Researcher: The target is an AlpA family transcriptional regulator from Alphaproteobacteria: MADAAAAPGSAGADAPLVIRPGDRLIDLKEVKARTSLSTATIYRRRGRTFPRSYPISESRVAWLQSDVDRWIQEQISKGQ

The starting antibody Fv is: VH: QVQLVESGPEMRKPGESLKISCKTSGYNFDEYFIAWVRQLPGKGLQWMGIIFQEDSSIRYHPSVQGHVTMSTDSSLTTAYLQWSSLKASDTGIYYCARVGDPYSYSPSYHSWGQGTLVTVSS VL: DIQLTQSPDSLAVSLGERATINCKSSQSLLFSAYDLNELAWYQHKSGQPPKLLFFWASRRASGVSDRFSGSGSGTDFTLTIDNLQAEDVALYYCQHATYDGSNFGQGTKLEIK

Computed backbone of the complex, before any changes:
């Protein structure tokens, strides 16, 4: 049964985190390398027009690689 | 441990230039934004702007854009606020603050400088 | 863009009693990706820099007494100070901040009655 409340536009913050096999957490350095975005841009857009980060310890955050890769694909599609 | 130490009080006349500093320590300067906040006489706290030193990203409040310049020097772990031509209405206390905490995701101001009193009068 | 209005502008509360300060936003401050509200509270005493009390509306900053609490969501937020002490005399500000910009409420002056 599809969860209408979990639609991508409405459920980003409320949906349970689901990690697929083979997915990994990547840090800010790797996010920058994959996207060519500046640190300032990433922090300004995360959880808005860029994937959200997750806390992994008291002083560190990370991103799901699959979220970032999907975002990249979306940007390429939109630029067309 | 995190410290922001601002330069001392300044007295100037209208039309003079001024550059005040915010020396940071106890963290990696290149990883955090710095914000400037002022309190003019009889007013509350007013956000002035935010800067990220790694890529020199700057945003100014419209009320100060074109009037002040924010900058940083990574080798000195220092942020600066400067005026090329002060006005009497610039009299006030100017605070720097480190923006955010990686763990909290919040761009709240966790650490502040002690404030620099700037007095501009004839 | 986002306006924050605090109420009251000033209040006087007896020692040991509860002080309540409200902050109302012109737009919802809910950051839906995180299910958190982008609202902070600061205490500002004369001669000192502002001190962060709460971020994400209700998350206590380090070194803040448990007599303080932050609550609310969306557009309506509250700072509560229980068992008021003389050292709590200060100006209190709410703030909406992003990495693109920030606004403060006009401030609330708290005094001992």
């Amino acid at each position: 049964m599809a969860d209408a409340a979990a639609a991508p536009g409405s459920a980003g913050a409320d949906a349970p985190l689901v990690i697929r096999p083979g997915d990994r957490l990547i840090d800010l350095k790797e996010v920058k390398a994959r996207t060519s975005l500046s640190t300032a841009t990433i922090y300004r857009r995360r959880g808005r027009t860029f994937p959200r980060s997750y806390p992994i310890s008291e002083s560190r955050v990370a991103w799901l690689q699959s979220d970032v890769d999907r975002w990249i694909q979306e940007q390429i599609s939109k630029g067309q | 441990q995190v410290q922001l130490v601002e330069s001392g009080p300044e007295m100037r006349k209208p039309g003079e230039s001024l550059k005040i500093s915010c020396k940071t320590s106890g963290y990696n300067f290149d990883e955090y934004f710095i914000a400037w906040v002022r309190q003019l006489p009889g007013k509350g706290l007013q956000w002035m702007g935010i800067i990220f030193q790694e890529d020199s990203s700057i945003r100014y409040h419209p009320s100060v854009q074109g009037h002040v310049t924010m900058s940083t020097d990574s080798s000195l772990t220092t942020a600066y606020l400067q005026w090329s031509s002060l006005k009497a209405s610039d009299t006030g206390i100017y605070y720097c603050a480190r923006v955010g905490d990686p763990y909290s995701y919040s761009p709240s101001y966790h650490s502040w400088g002690q404030g620099t009193l700037v007095t501009v009068s004839s | 863009d986002i306006q924050l209005t605090q109420s009251p502008d000033s209040l006087a509360v007896s020692l040991g009693e509860r002080a309540t300060i409200n902050c109302k936003s012109s737009q919802s401050l809910l950051f839906s990706a995180y299910d958190l509200n982008e609202l902070a509270w600061y205490q500002h005493k004369s001669g000192q820099p502002p001190k962060l009390l709460f971020f994400w509306a209700s998350r206590r900053a380090s070194g803040v007494s448990d007599r303080f609490s932050g609550s609310g969501s969306g557009t309506d937020f509250t700072l509560t100070i229980d068992n008021l002490q003389a050292e709590d005399v200060a100006l209190y500000y709410c703030q909406h901040a992003t990495y693109d910009g920030s606004n403060f409420g006009q401030g609330t002056k708290l005094e001992i009655k």

Modeller: Every structure and effect here is computed, not measured.

Researcher: Numbering each chain sequentially, with H: for heavy, L: for light and no prefix for the target, take L:Y34L in CDR-L1. The tyrosine rests on R52 and hydrogen-bonds to S53. Is binding increased, decreased or unchanged?

Modeller: Decreased, in the prediction, so the start remains the running best. The binder sits differently, with leucine against R48. Leucine's side chain cannot hydrogen-bond to S53, which probably costs an anchor.

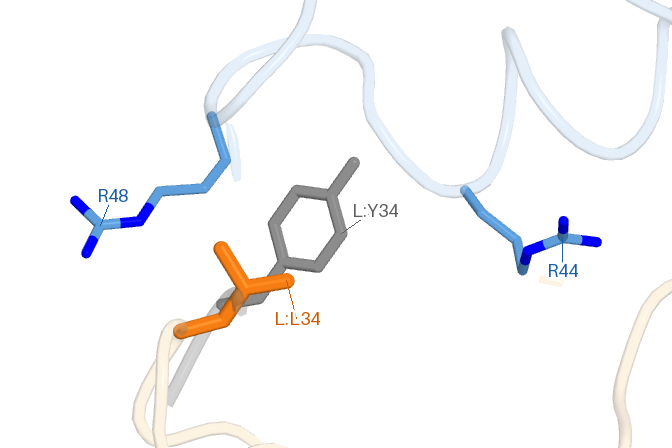
L:Y34L with R44 and R48, showing the old side chain in gray, the new in orange and target residues in blue. These views use one predicted model apiece and draw its polar contacts as dashes; some don't hold up in repeat predictions, and the text doesn't count them.

Researcher: Next door, L:D35G removes an aspartate that grazes A13. Does the binder become less sticky?

Modeller: No, it is predicted to be about equally sticky, and the swap is not kept. Glycine makes no lasting contact, suggesting that the aspartate adds little.

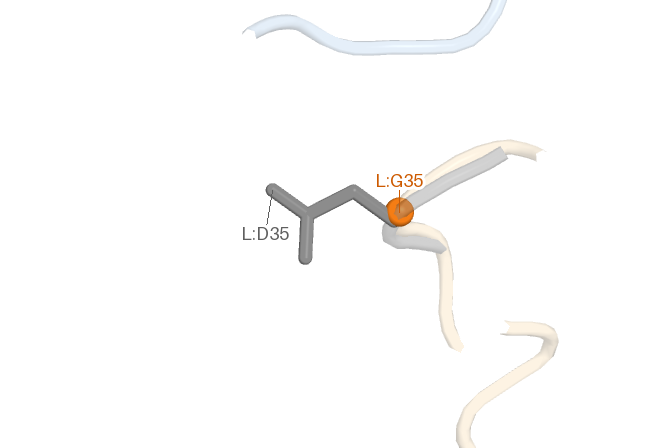
L:D35G, with no target residue close enough to draw.

Researcher: One variant combines H:F33R, L:Y34I and L:Y99E. In CDR-H1, H:F33 lies against helix residues A40 and Y43. L:Y34 holds R52 and S53, and L:Y99 in CDR-L3 meets Y43 and R44. Is the interface damaged?

Modeller: Yes, predicted binding suffers badly, and the variant is dropped. No reliable pose emerges, so its contacts are unknown. Losing three aromatic rings may be responsible, but no swap can be singled out.

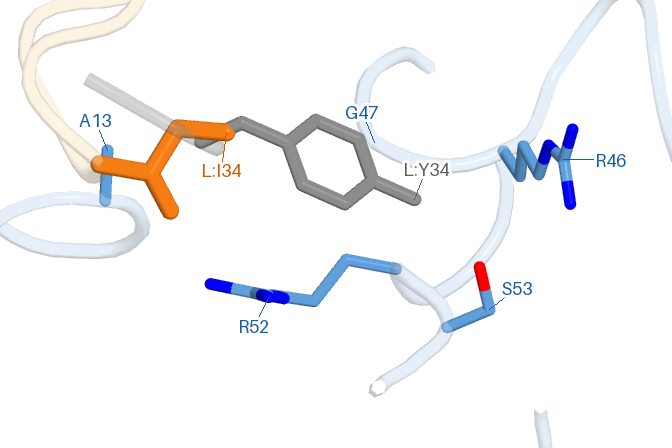
L:Y34I laid onto the earlier pose, with A13, R46, G47, R52 and S53.

Researcher: L:S32K replaces a CDR-L1 serine whose backbone hydrogen-bonds to that of A13. Is this a worse binder than the running best?

Modeller: No, it is predicted to bind better and becomes the running best. The lysine has no stable partner on the target, so the contacts don't explain the gain.

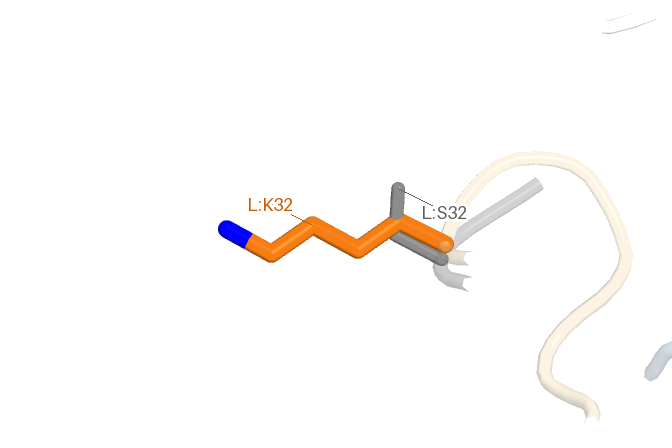
L:S32K, with no target residue close enough to draw.

Researcher: Consider H:S57W, H:Y103W and L:D35V. H:S57 in CDR-H2 hydrogen-bonds to R44, H:Y103 in CDR-H3 lies along S59, R60 and V61, and L:D35 has no lasting contact. How would you classify the effect?

Modeller: Predicted binding decreases, so none is kept. H:W57 leans on R44 without hydrogen bonds, H:W103 retains only S59, and L:V35 brushes A13. R44 also loses its contact with H:R59 and its bond to the L:Y99 backbone. Added bulk may disturb this cluster.

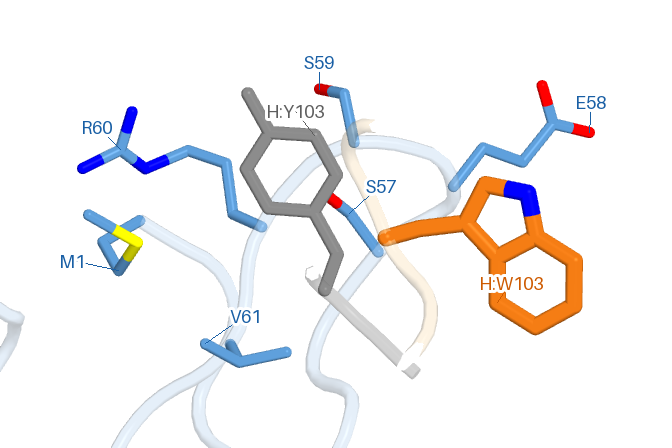
H:Y103W with target residues M1, S57, E58, S59, R60 and V61.

Researcher: What about H:D55V, H:P102W and L:R59W? H:D55 hydrogen-bonds to loop residue S38. H:P102 touches Y43 and bonds to R46 through its backbone, while L:R59 in CDR-L2 has no regular partner. Is the variant less sticky?

Modeller: Yes, less sticky as modelled, and it is set aside. H:V55 lets go of S38, H:W102 meets S57, E58 and S59, and L:W59 reaches G9. The binder shifts, separating H:E54 from K32 and T39 and breaking a hydrogen bond between H:S57 and R44. The new packing apparently cannot repay those polar losses.

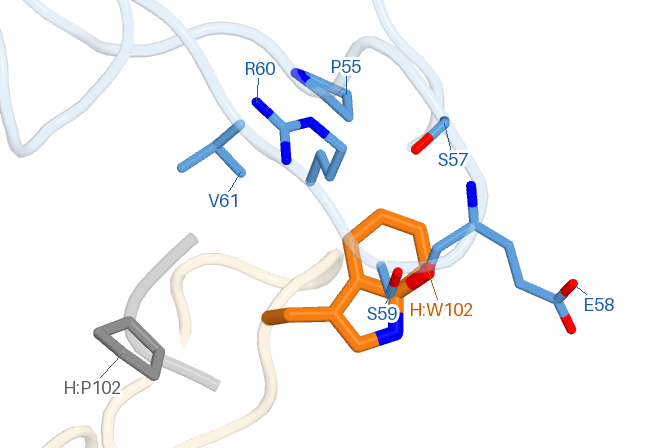
H:P102W with target residues P55, S57, E58, S59, R60 and V61.

Researcher: H:E54S, H:S57Q and H:R59S all fall in CDR-H2. H:E54 forms a salt bridge with K32 and a hydrogen bond with T39. H:S57 bonds to R44, and H:R59 lies against R44 despite their like charges. Do these swaps harm the interface?

Modeller: Yes, binding is expected to suffer, and the running best stands. In a shifted pose, H:Q57 bonds to T41 and R44, but H:S54 disengages and H:S59 only skims R44. Losing the K32 bridge may outweigh any relief from repulsion, though the effects aren't separated.

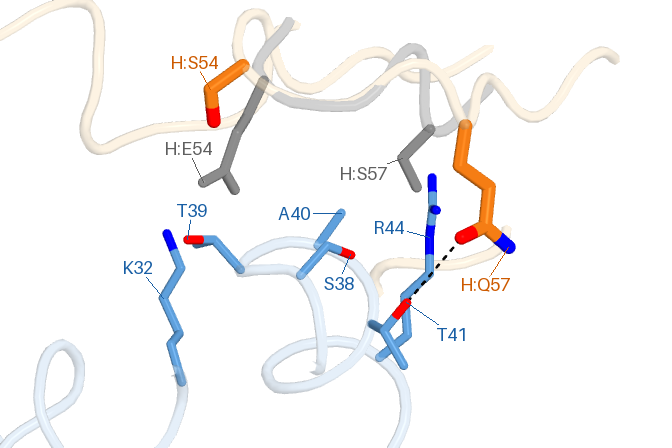
H:S57Q and H:E54S with K32, S38, T39, A40, T41 and R44.

Researcher: L:F31L replaces a CDR-L1 ring resting on loop residues G47 and R48. Does it bind worse?

Modeller: No, modelled binding improves, and the swap is carried forward. Leucine stays against R48, while L:Y34 gains contact with G47. The smaller side chain may let that tyrosine settle closer.

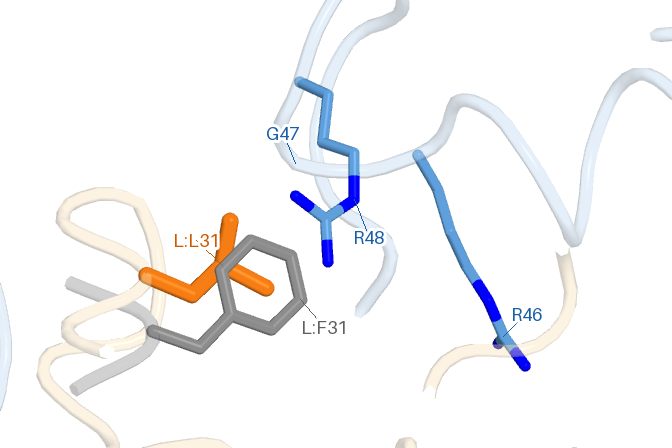
L:F31L with R46, G47 and R48.

Researcher: H:I50Q changes a CDR-H2 isoleucine that only just reaches R44. Does binding rise, fall or stay level?

Modeller: It falls sharply in the prediction, so isoleucine stays. Glutamine makes no persistent contact and the binder shifts. H:R59 leaves R44, and H:P102 trades Y43 and R46 for S59. The hydrophobic isoleucine perhaps supports the binding loops from beneath.

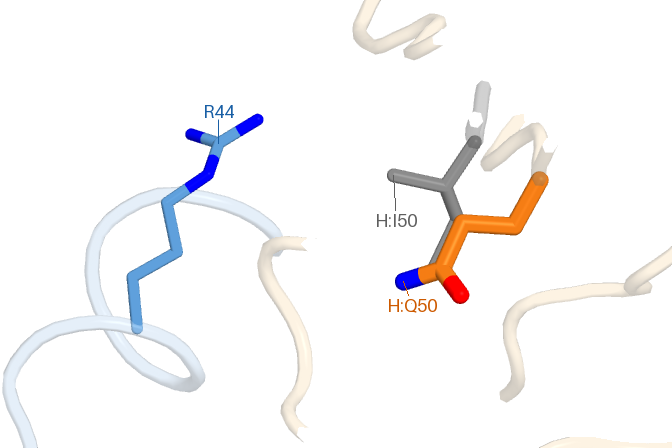
H:I50Q with R44.

Researcher: H:Y105P removes a CDR-H3 tyrosine lying against R46. Is stickiness lost?

Modeller: No, computed stickiness is about equal, and the running best keeps its tyrosine. Proline grazes R46 and R48, while the H:S104 backbone gains a hydrogen bond to R46, possibly offsetting the lost packing.

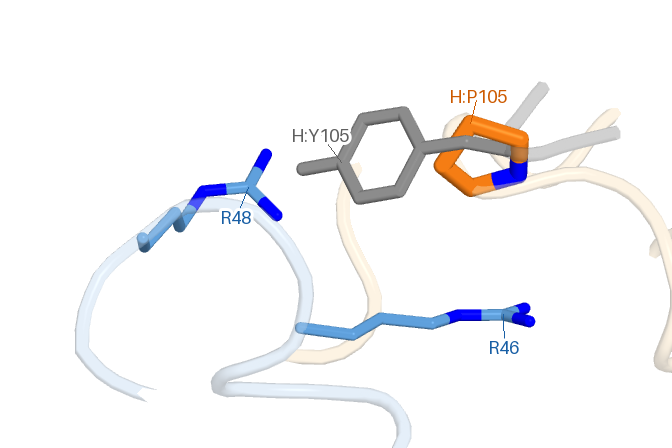
H:Y105P with R46 and R48.

Researcher: Take H:S56N in CDR-H2 with L:L30Y and L:D35T in CDR-L1. Of the old residues, only L:D35 consistently touches the target, at A13. Does the interface suffer?

Modeller: No, predicted binding benefits, and all three join the running best. None of the new residues holds a target contact, so both the cause and each swap's share are unclear.

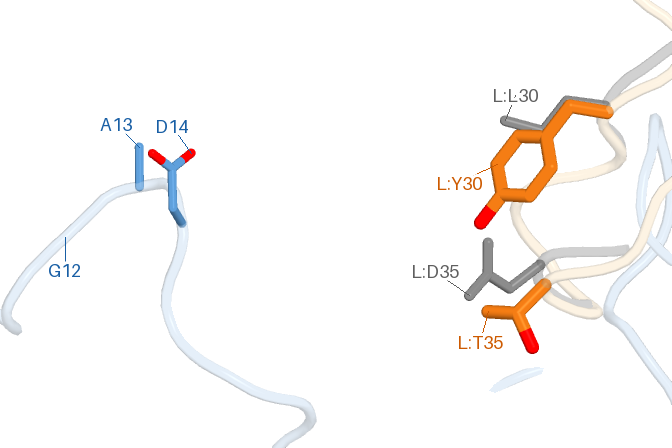
L:D35T and L:L30Y with G12, A13 and D14.

Researcher: Another variant carries H:D55F, H:S104L and L:A33D. H:D55 bonds to S38, H:S104 brushes P55, and L:A33 sits on G47 with its backbone bonded to R52. Is it worse than the running best?

Modeller: Yes, it is predicted to bind worse and is discarded. H:L104 presses against P55 and L:D33 keeps alanine's contacts, but H:F55 gives up S38. Although H:E54 picks up S38, H:S57 loses a bond to R44. Disturbing this polar network is a plausible cause.

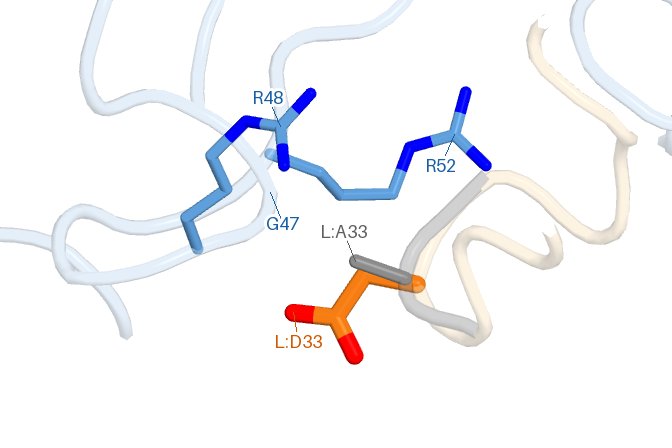
L:A33D with G47, R48 and R52.

Researcher: L:Y34S shortens the tyrosine that now covers R46, G47 and R52 and bonds to S53. Is binding increased, decreased or unchanged?

Modeller: Greatly decreased, as modelled, so tyrosine stays. Serine scarcely reaches G47, and the pose slips, pulling H:P102 from Y43 and R46. Since leucine also falls short here, the site probably needs a broad ring with a hydroxyl at its tip.

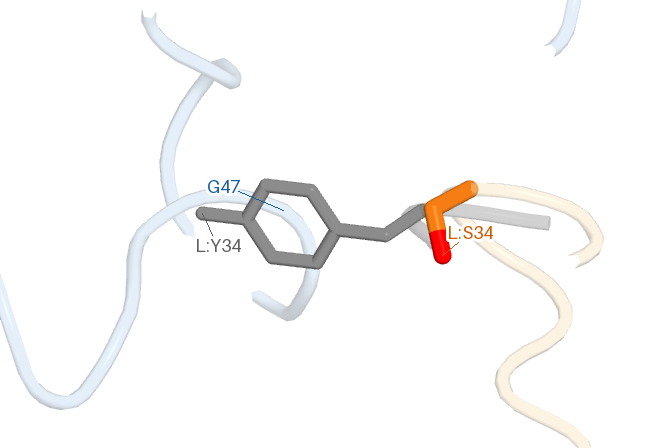
L:Y34S with G47.

Researcher: L:D100Y replaces the CDR-L3 aspartate that lies against R44 and forms a salt bridge with it. Is the binder less sticky?

Modeller: Yes, it is predicted to be far less sticky, and the swap is rejected. Tyrosine still touches R44 but cannot pair with its charge, which suggests that the salt bridge is what matters.

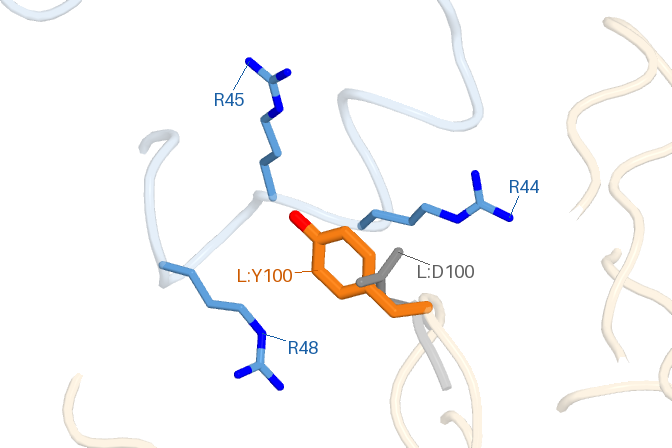
L:D100Y with R44, R45 and R48.

Researcher: Consider H:E54R, H:Y103I and H:S104T. H:E54 holds K32 and T39, H:Y103 spans S59 to V61, and H:S104 skims P55. Do they damage the interface?

Modeller: Yes, computed binding suffers severely, and none is adopted. The pose is too uncertain to read contacts from. Arginine could repel K32, but the other swaps may contribute.

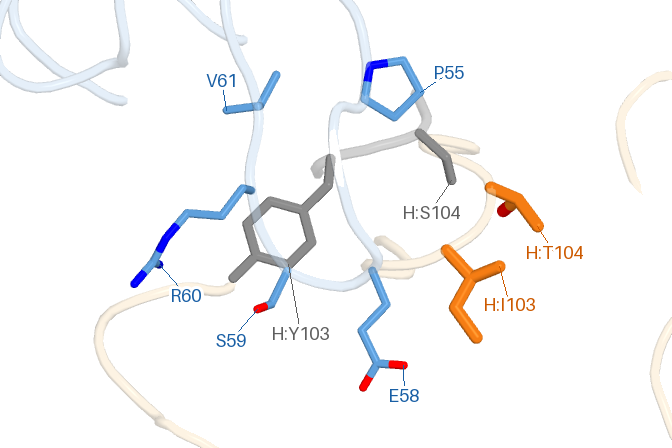
H:Y103I and H:S104T laid onto the earlier pose, with P55, E58, S59, R60 and V61.

Researcher: Which design is best overall?

Modeller: The one carrying H:S56N, L:L30Y, L:F31L, L:S32K and L:D35T. It is predicted to bind far better than the start, with moderate confidence in its interface.

Its sequence is: VH: QVQLVESGPEMRKPGESLKISCKTSGYNFDEYFIAWVRQLPGKGLQWMGIIFQEDNSIRYHPSVQGHVTMSTDSSLTTAYLQWSSLKASDTGIYYCARVGDPYSYSPSYHSWGQGTLVTVSS VL: DIQLTQSPDSLAVSLGERATINCKSSQSLYLKAYTLNELAWYQHKSGQPPKLLFFWASRRASGVSDRFSGSGSGTDFTLTIDNLQAEDVALYYCQHATYDGSNFGQGTKLEIK

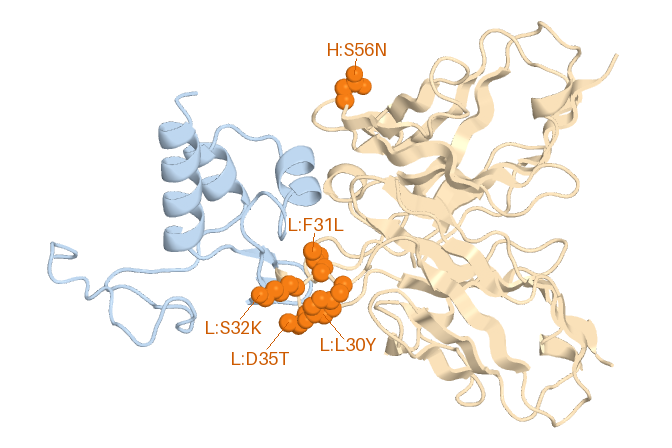
The final complex, with the target pale blue, the binder pale orange and changed side chains as orange spheres.

Researcher: What does this target want from a binder?

Modeller: The predictions favor acids and aromatic rings against its arginine-rich surface. Single swaps support aspartate at L:D100 for R44, tyrosine at L:Y34 for R52 and S53, a hydrophobic side chain at H:I50, and leucine over phenylalanine at L:L31 beside R48. They also favor L:K32, for unclear reasons.

Combined swaps argue more tentatively for acidic H:E54 and H:D55 facing K32, T39 and S38, small polar H:S57 by R44, compact H:P102 and aromatic H:F33 and L:Y99 around Y43, and H:Y103 along S59 to V61. The salt bridge from L:E38 to R48 is untested.

Avoid removing the acids, shrinking L:Y34, making H:I50 polar or crowding the heavy-chain loops with tryptophan. L:T35 and H:Y105 mark positions that appear more forgiving.